Design review of a nanobody against a Bacillota toxin

The target is a toxin from Bacillota, possibly a single domain of it, with the sequence: MPTTEEIEKYLELVRLFIVEDKVDFIKGSDEKYTLGKLGISITDAFEMVKDLDVKNYYRGPSPDHRYPSQQVWEFGIPEIFEDEIPPHRDLYVKLTFRNTRGDLLMMSFHKARDLITYPYK

The starting binder is a nanobody (VHH) of 117 residues: QVQLVESGGGLVQPGGSLRLSCAASRSLSSIIAMGWYRQAPGKERESVASHYSDDRLKYADSVKGRFTISRDNAKNTVYLQMNSLKPEDTAVYYCTTFDLRSSRFSWGQGTQVTVSS

Computed backbone of the complex, before any changes:
């Protein structure tokens, strides 16, 4: 499990890629639905990611189960979906850096399907 | 797994200089967010310097103007040039890197810097 220092440095790197517009957003149906449900753009989603902190850390790095060659870091934002019941009220965010493309991919941006735990909350 | 080995620490008088080196076990081509941390006895480990790109360097306030981080991709090495050293700079200095391929941080075992008369 990464230390708080490592999570802080990871998030600083994430913010750098967003500021430099070295980002991409996965075109998944859950992600589209989430943007529509929240009434936000892809740019707004990345602004929410820029505000992540150590307390939002969930787990990783770990291989993505769908794309195992990609190593992911997972975060949660509590209580985003007020009309849901726990654990589905939190926003789940999954990030990966793609070395060959030179970018940060937001691989997931949707309501939590499982309980998100926050080791450093 | 990137392995990191720090060197260049030692004993130096106040006002002196040291250059720390951090050799990586492989090419730095997928390595970013290189940094130096230090830990003095009885204190929390603190960030000293970070290299995100040639245009994006960050330093702790206590070392600005005195310390310079740099990288040499040909040698797979990261440097910390430390000038105008003070007794307060006495610590074990740790190198860290982030590997884009593994999405993991690696840490060296540290090198001791002691600044005293």
């Amino acid at each position: 499990m990464p230390t708080t220092e490592e999570i802080e440095k990871y998030l600083e790197l994430v913010r750098l890629f967003i500021v430099e517009d070295k980002v991409d957003f996965i075109k998944g149906s859950d992600e589209k639905y989430t943007l529509g449900k929240l009434g936000i753009s892809i740019t707004d989603a990345f602004e929410m990611v820029k505000d992540l902190d150590v307390k939002n850390y969930y787990r990783g790095p770990s291989p993505d189960h769908r794309y195992p060659s990609q190593q992911v870091w997972e975060f949660g934002i509590p209580e985003i979906f007020e009309d849901e019941i726990p654990p589905h009220r939190d926003l789940y965010v999954k990030l990966t850096f793609r070395n060959t493309r030179g970018d940060l991919l937001m691989m997931s941006f949707h309501k939590a399907r499982d309980l998100i735990t926050y080791p450093y909350k | 797994q990137v392995q990191l080995v720090e060197s260049g620490g030692g004993l130096v008088q106040p006002g002196g200089s040291l250059r720390l080196s951090c050799a990586a076990s492989r090419s730095l081509s997928s390595i970013i967010a290189m940094g130096w941390y230090r830990q003095a006895p009885g204190k929390e480990r603190e960030s000293v310097a970070s290299h995100y790109s040639d245009d994006r360097l960050k330093y702790a306030d206590s070392v600005k103007g005195r310390f310079t981080i740099s990288r040499d991709n040909a040698k797979n090495t990261v440097y910390l040039q430390m000038n105008s050293l003070k007794p307060e700079d006495t610590a074990v200095y740790y190198c860290t890197t982030f590997d884009l391929r593994s999405s993991r941080f690696s840490w060296g075992q540290g090198t001791q810097v002691t600044v005293s008369s």

Numbering runs sequentially along each chain and follows no antibody scheme. All structures and binding outcomes here come from computation, not measurement.

The site centres on a helical stretch of the target that presents charged Glu5, Glu6, Lys9 and Glu12 alongside Tyr10, Leu13, Leu16 and Phe17. Next to it lie Trp73, Phe97 and Arg98 on strands, Asn99 in another helical segment, and Pro61 and Gln71 in loops. The starting binder meets the helix with CDR1, CDR2 and framework residues, while its CDR3 spans the helix, strands and loops. Each mutant is built on and compared with the template, meaning the best design up to that point.

When introduced into the starting binder, p.Ala33Leu is predicted to impair binding. The CDR1 alanine only grazes the target's Lys9 and Leu13, whereas leucine packs against both. Elsewhere, binder Tyr37 loses target Glu5, binder Arg101 loses target Asn99, and binder Asp54 comes near the like charge of target Glu20. The leucine may gain its local contact at the cost of the wider fit, and the template keeps alanine.

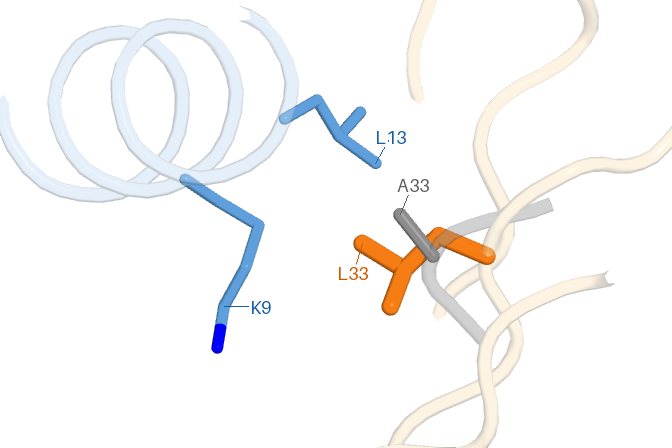
Binder p.Ala33Leu beside target Lys9 and Leu13, with the old side chain in gray, the new one in orange and target residues in blue. Dashes in these pictures mark polar contacts in a single prediction; the description keeps to bonds found in a majority of the models.

Checked in silico, p.Ser50Asp looks like an upgrade. The CDR2 serine forms a hydrogen bond with the target's Lys9, and aspartate turns that into a salt bridge. A small carboxylate plausibly suits this position because it adds charge attraction with little extra bulk. This mutant becomes the template.

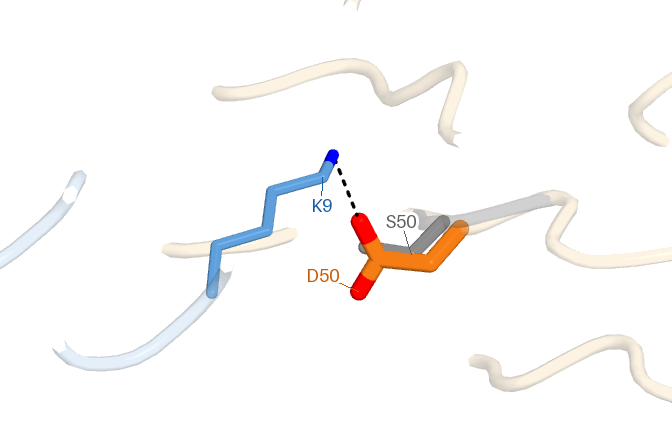
Binder p.Ser50Asp beside target Lys9.

The predicted effect of p.Leu100Tyr with p.Ser102Tyr is much weaker binding. In CDR3, Tyr100 keeps leucine's contacts with target Phe97 and Asn99 and adds Arg98, while residue 102 stays at the fringe of target Pro61 and Gln71. Binder Ile32 gains target Phe97, but binder Arg104 loses its hydrogen bond to the target's Pro61 backbone, and binder Phe105 and Trp107 stop packing on target Trp73 and Glu6, respectively. The added bulk may displace the loop, though either tyrosine could be responsible. Neither is kept.

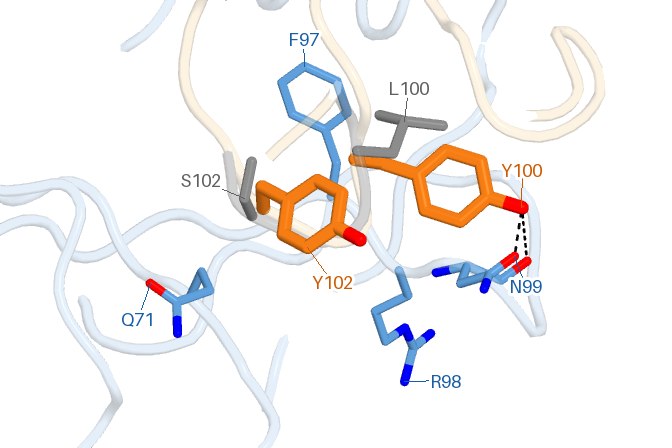
Binder p.Leu100Tyr and p.Ser102Tyr with target Gln71, Phe97, Arg98 and Asn99.

The p.Phe98Tyr mutant seems, in the model, to bind far less strongly than the template. Phe98 of CDR3 sits against the target's Tyr10, Leu13 and Phe97. The mutant yields no reliable placement on the target, so its contacts cannot be read. One inference is that this hydrophobic patch has neither room nor a partner for the added hydroxyl. Phenylalanine stays.

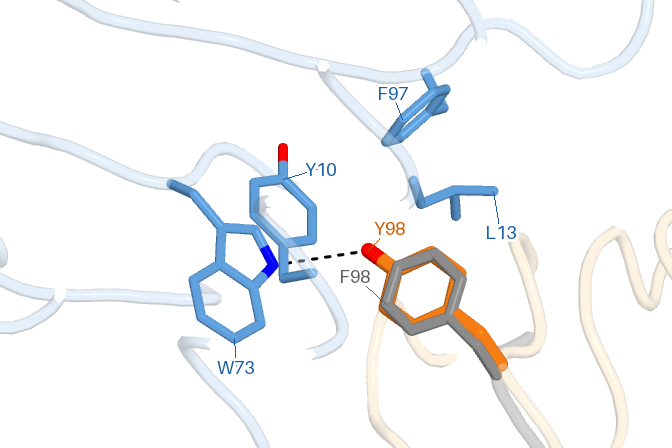
Binder p.Phe98Tyr with target Tyr10, Leu13, Trp73 and Phe97.

Predicted binding with p.Ala33Tyr and p.Arg56Lys improves. Tyr33 packs against the target's Lys9 and Leu13, and neighbouring binder Ile32 picks up target Phe97. In CDR2, Lys56 keeps arginine's contact with target Leu16 but gives up the salt bridge to Glu20. A flat ring may fit against the helix better than branched leucine, which reached the same residues, but the gain cannot be assigned to either mutation alone. Both enter the template.

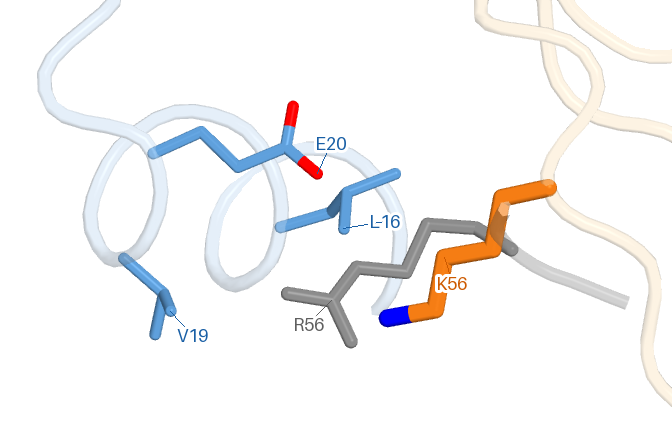
Binder p.Arg56Lys with target Leu16, Val19 and Glu20.

When introduced into this template, p.Ser102Thr has no appreciable effect on predicted binding. Serine and threonine alike only brush the target's Pro61 and Gln71, so the extra methyl group appears to have little to act on. The template is unchanged.

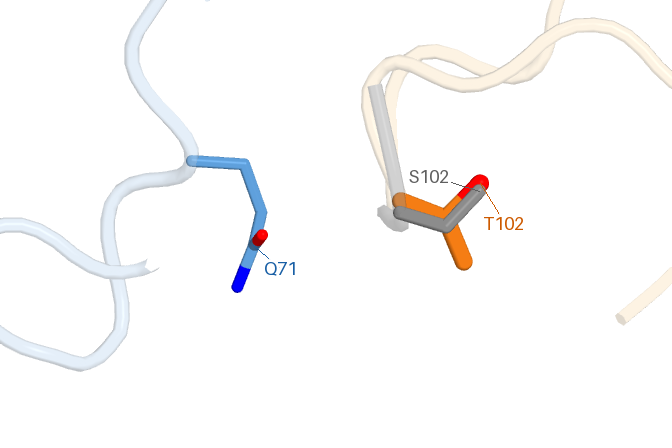
Binder p.Ser102Thr beside target Gln71.

Checked in silico, p.Tyr33Thr with p.Arg104Leu looks like a major downgrade. Threonine no longer reaches target Lys9 and scarcely meets Leu13. Leu104 still rests on target Pro61 but lacks arginine's hydrogen bond to its backbone. Binder Ile32 also loses target Phe97, although binder Tyr37 gains Lys9. Both the lost packing and the lost hydrogen bond could contribute, and the pair is dropped.

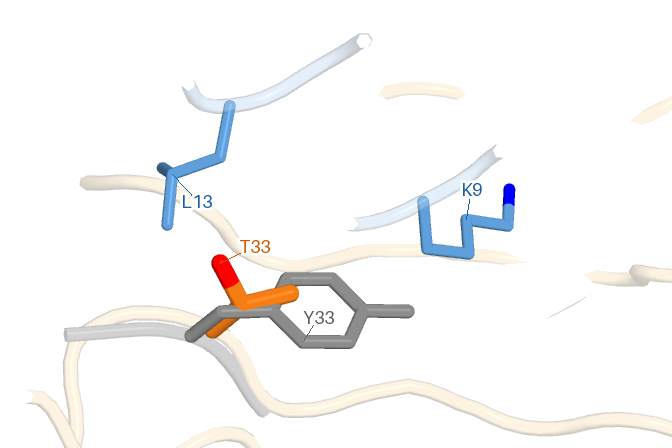
Binder p.Tyr33Thr with target Lys9 and Leu13.

The expected effect of p.Arg101Gly with p.Ser102Gln is that binding gets weaker. Both CDR3 positions are peripheral: residue 101 skims target Gln71 and Asn99 before and after, and Gln102 skims only Gln71. The clearer change is that binder Arg104 loses its hydrogen bond to the target's Pro61 backbone. Glycine's flexibility or glutamine's length may alter the loop's shape, and neither is carried forward.

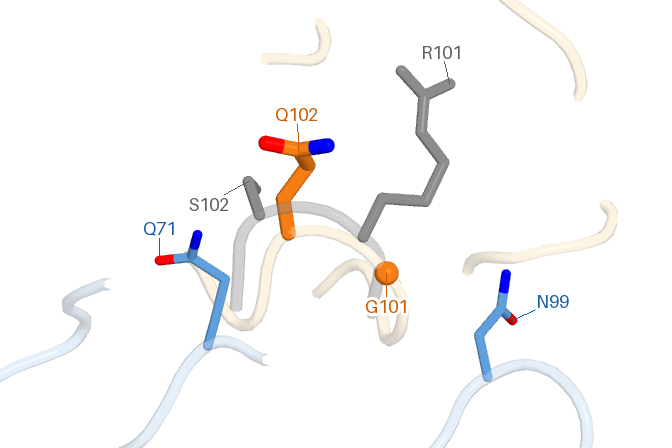
Binder p.Arg101Gly and p.Ser102Gln with target Gln71 and Asn99.

The mutant carrying p.Tyr52Phe and p.Leu100Ile appears, by computation, to bind more strongly than the template. In the template, Tyr52 of CDR2 hydrogen-bonds to target Glu12 and packs on Leu13 and Leu16. Phenylalanine gives up the hydrogen bond but lies against Lys9, Glu12, Leu13 and Leu16. Ile100 adds target Arg98 to leucine's contacts with Phe97 and Asn99. Binder Tyr37 and Asp50 also pack on target Lys9, while binder Ile32 loses target Phe17. Broader packing probably outweighs these losses, though the two mutations are not separated. Both join the template.

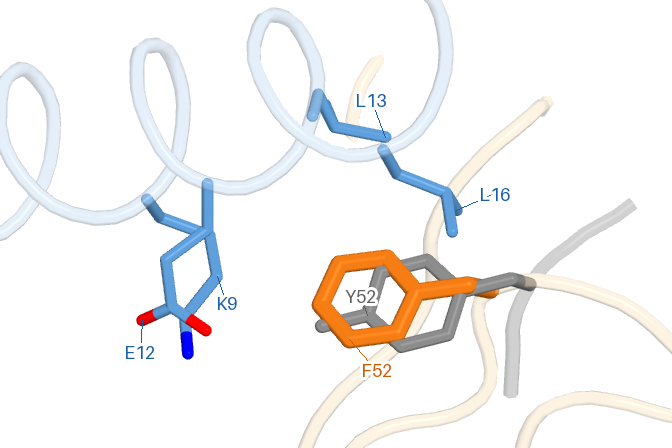
Binder p.Tyr52Phe with target Lys9, Glu12, Leu13 and Leu16.

Predicted binding with p.Asp50Lys and p.Phe105His worsens sharply. Lys50 trades the salt bridge with target Lys9 for one with Glu12, relieving the aspartate's proximity to that like charge. In CDR3, Phe105 lies against target Glu6, Lys9, Tyr10 and Trp73, whereas histidine keeps only Lys9. Binder Tyr33 and Phe52 also come away from target Lys9. New polar contacts, including a hydrogen bond from binder Tyr37 to target Glu12, apparently cannot replace what is lost around Lys9 and the target's aromatic rings. Both mutations are discarded.

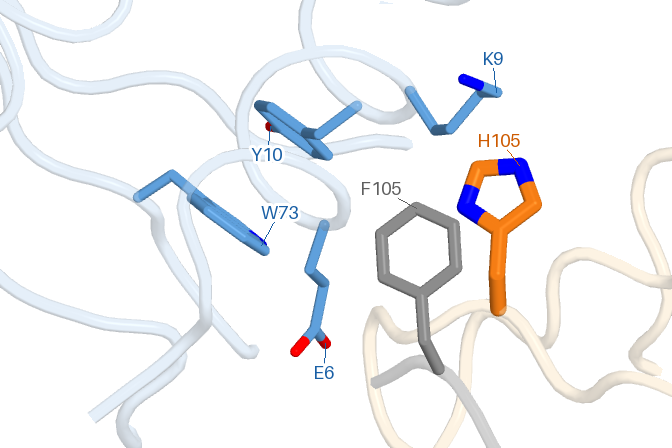
Binder p.Phe105His with target Glu6, Lys9, Tyr10 and Trp73.

When introduced together, p.Tyr33Phe and p.Phe52Asp are predicted to impair binding severely. Phe33 retains tyrosine's packing on target Lys9 and Leu13. Asp52 keeps only Leu16 from the stretch of helix that phenylalanine covers, and binder Asp50 stops packing on target Lys9. The contacts point toward position 52, where a short acid is a poor match for leucines and a glutamate, but a role for the Tyr33 hydroxyl is not excluded. The template stands.

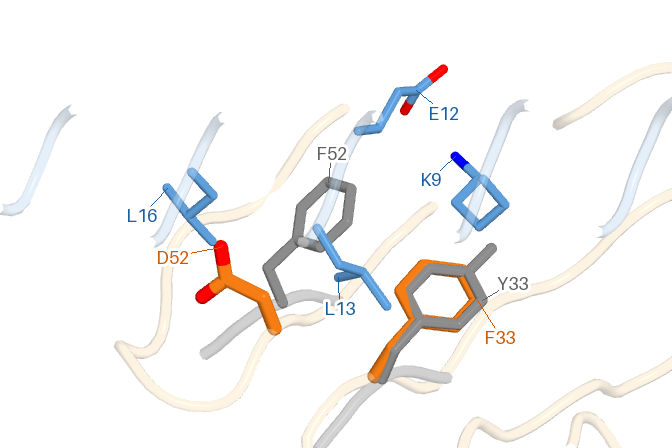
Binder p.Phe52Asp and p.Tyr33Phe with target Lys9, Glu12, Leu13 and Leu16.

Checked in silico, p.Ile32Trp with p.Phe105Lys looks like a steep downgrade. In the template, Ile32 rests on target Phe97 and Phe105 on Glu6, Lys9, Tyr10 and Trp73. The mutant's position on the target is too uncertain to assign contacts. Tryptophan may crowd CDR1, and lysine would replace a ring with a positive charge near target Lys9, but both explanations are conjecture. Neither mutation is kept.

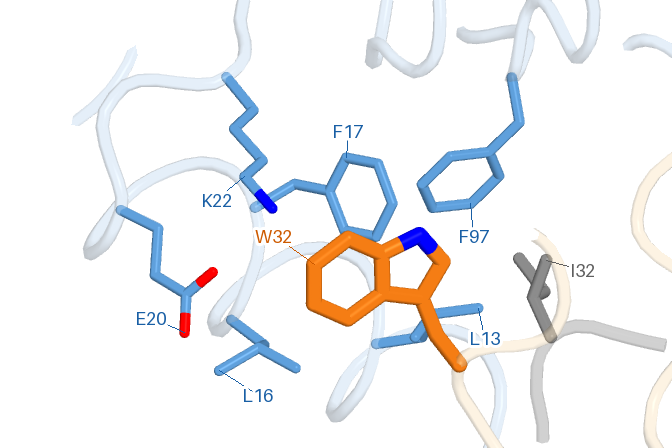
Binder p.Ile32Trp with target Leu13, Leu16, Phe17, Glu20, Lys22 and Phe97.

The computed effect of p.Ser102Val is that binding gets neither stronger nor weaker. Like serine, valine makes only glancing contact with target Pro61 and Gln71. Together with the threonine result, this suggests that a small side chain here may be polar or nonpolar. Serine stays.

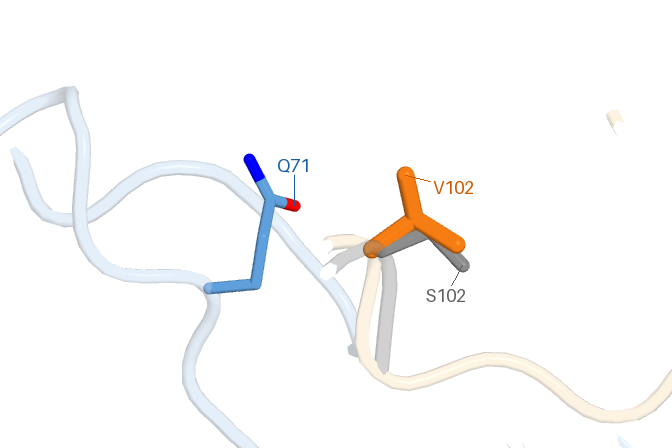
Binder p.Ser102Val beside target Gln71.

The p.Tyr33Asp mutant seems, in the model, to bind much less strongly than the template. Aspartate forms a salt bridge with target Lys9 and still touches Leu13, but binder Asp50 and Phe52 lose their packing on Lys9. Binder Asp54 moves near both acidic Glu20 and basic Lys22 of the target. This single mutation suggests that the ring at 33 supports packing around Lys9 in a way that a second acid cannot. Tyrosine is retained.

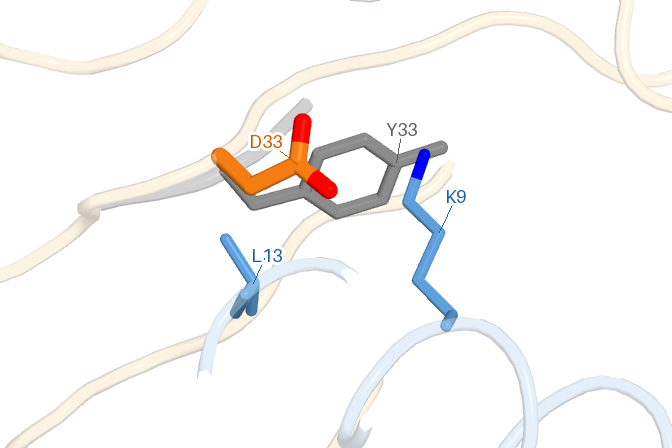
Binder p.Tyr33Asp with target Lys9 and Leu13.

Predicted binding with p.Tyr33Ile and p.Arg104Leu worsens. Isoleucine preserves packing on target Lys9 and Leu13, but Leu104 loses the backbone hydrogen bond and hardly reaches target Pro61. Binder Ile32 shifts from target Phe97 to Leu13, and binder Arg45 and Phe52 stop packing on target Glu5 and Glu12, respectively. The penalty is milder than when threonine accompanies Leu104, perhaps because isoleucine covers more of the helix, although the templates differ. The pair is dropped.

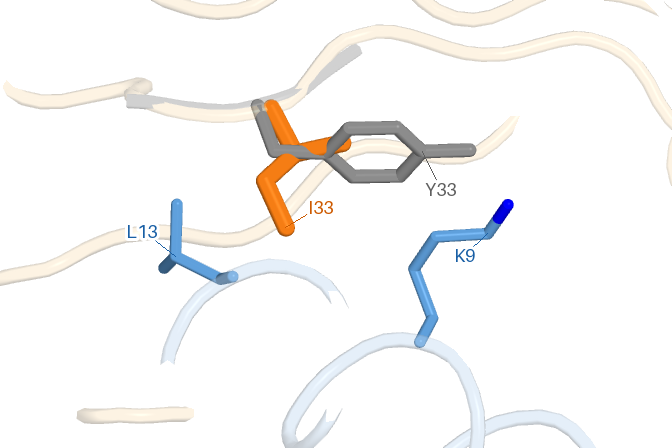
Binder p.Tyr33Ile with target Lys9 and Leu13.

When introduced into the template, p.Tyr33Ala and p.Lys56Arg, which restore two starting residues, are predicted to impair binding. Alanine touches target Leu13 but loses Lys9, and binder Ile32 gains Leu13. Arg56 packs on target Leu16 just as lysine does, without recovering the Glu20 salt bridge. The missing ring is the more visible cause, though these positions again change together. Tyr33 and Lys56 stay.

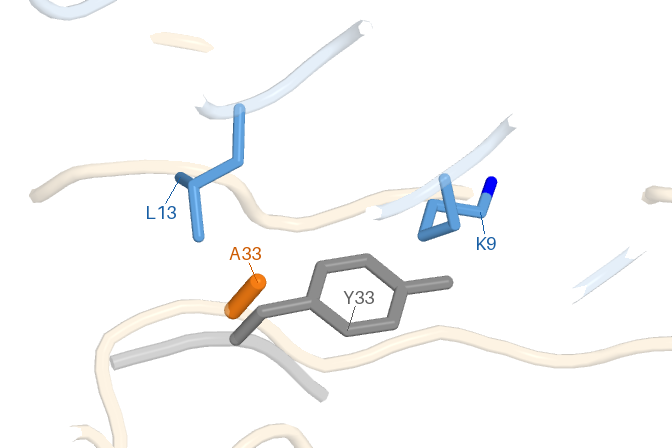
Binder p.Tyr33Ala with target Lys9 and Leu13.

The best design overall carries p.Ala33Tyr, p.Ser50Asp, p.Tyr52Phe, p.Arg56Lys and p.Leu100Ile. It is predicted to bind far better than the starting nanobody, with a confidently modelled interface.

Its sequence is: QVQLVESGGGLVQPGGSLRLSCAASRSLSSIIYMGWYRQAPGKERESVADHFSDDKLKYADSVKGRFTISRDNAKNTVYLQMNSLKPEDTAVYYCTTFDIRSSRFSWGQGTQVTVSS

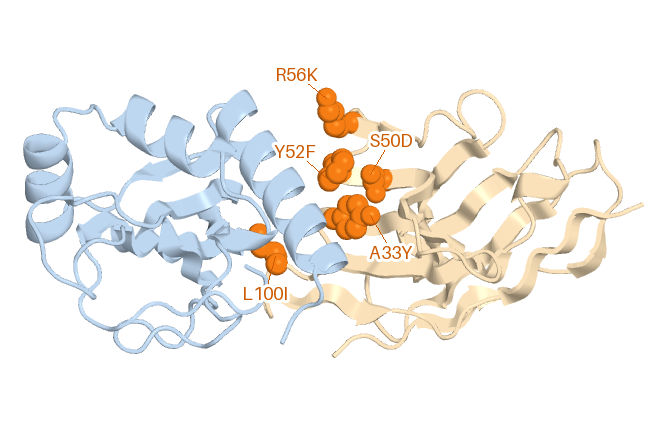
The whole final complex, with the target in pale blue, the binder in pale orange and the side chains that differ from the start as orange spheres.

Against this target, the predictions favor aromatic packing along the helix with a well-placed acid beside it. Binder Asp50 pairs with target Lys9, Tyr33 covers Lys9 and Leu13, and Phe52 extends the cover to Glu12 and Leu16. In CDR3, they favor phenylalanine at 98 against target Tyr10, Leu13 and Phe97. They also support phenylalanine at 105 against Tyr10 and Trp73, isoleucine at 100, arginine at 104 for the target's Pro61 backbone, and lysine at 56, although these, like Phe52, are only ever changed alongside another residue. Binder Tyr37, Arg45, Lys58, Ser103 and Trp107 complete the modelled interface but are untested, while position 102 accepts serine, threonine or valine.

The predictions argue against a hydroxyl on the ring at 98, leucine or aspartate at 33, paired tyrosines at 100 and 102, and combinations that replace the rings at 52 or 105 with polar or charged side chains. A new salt bridge appears most useful here when it leaves the surrounding packing intact.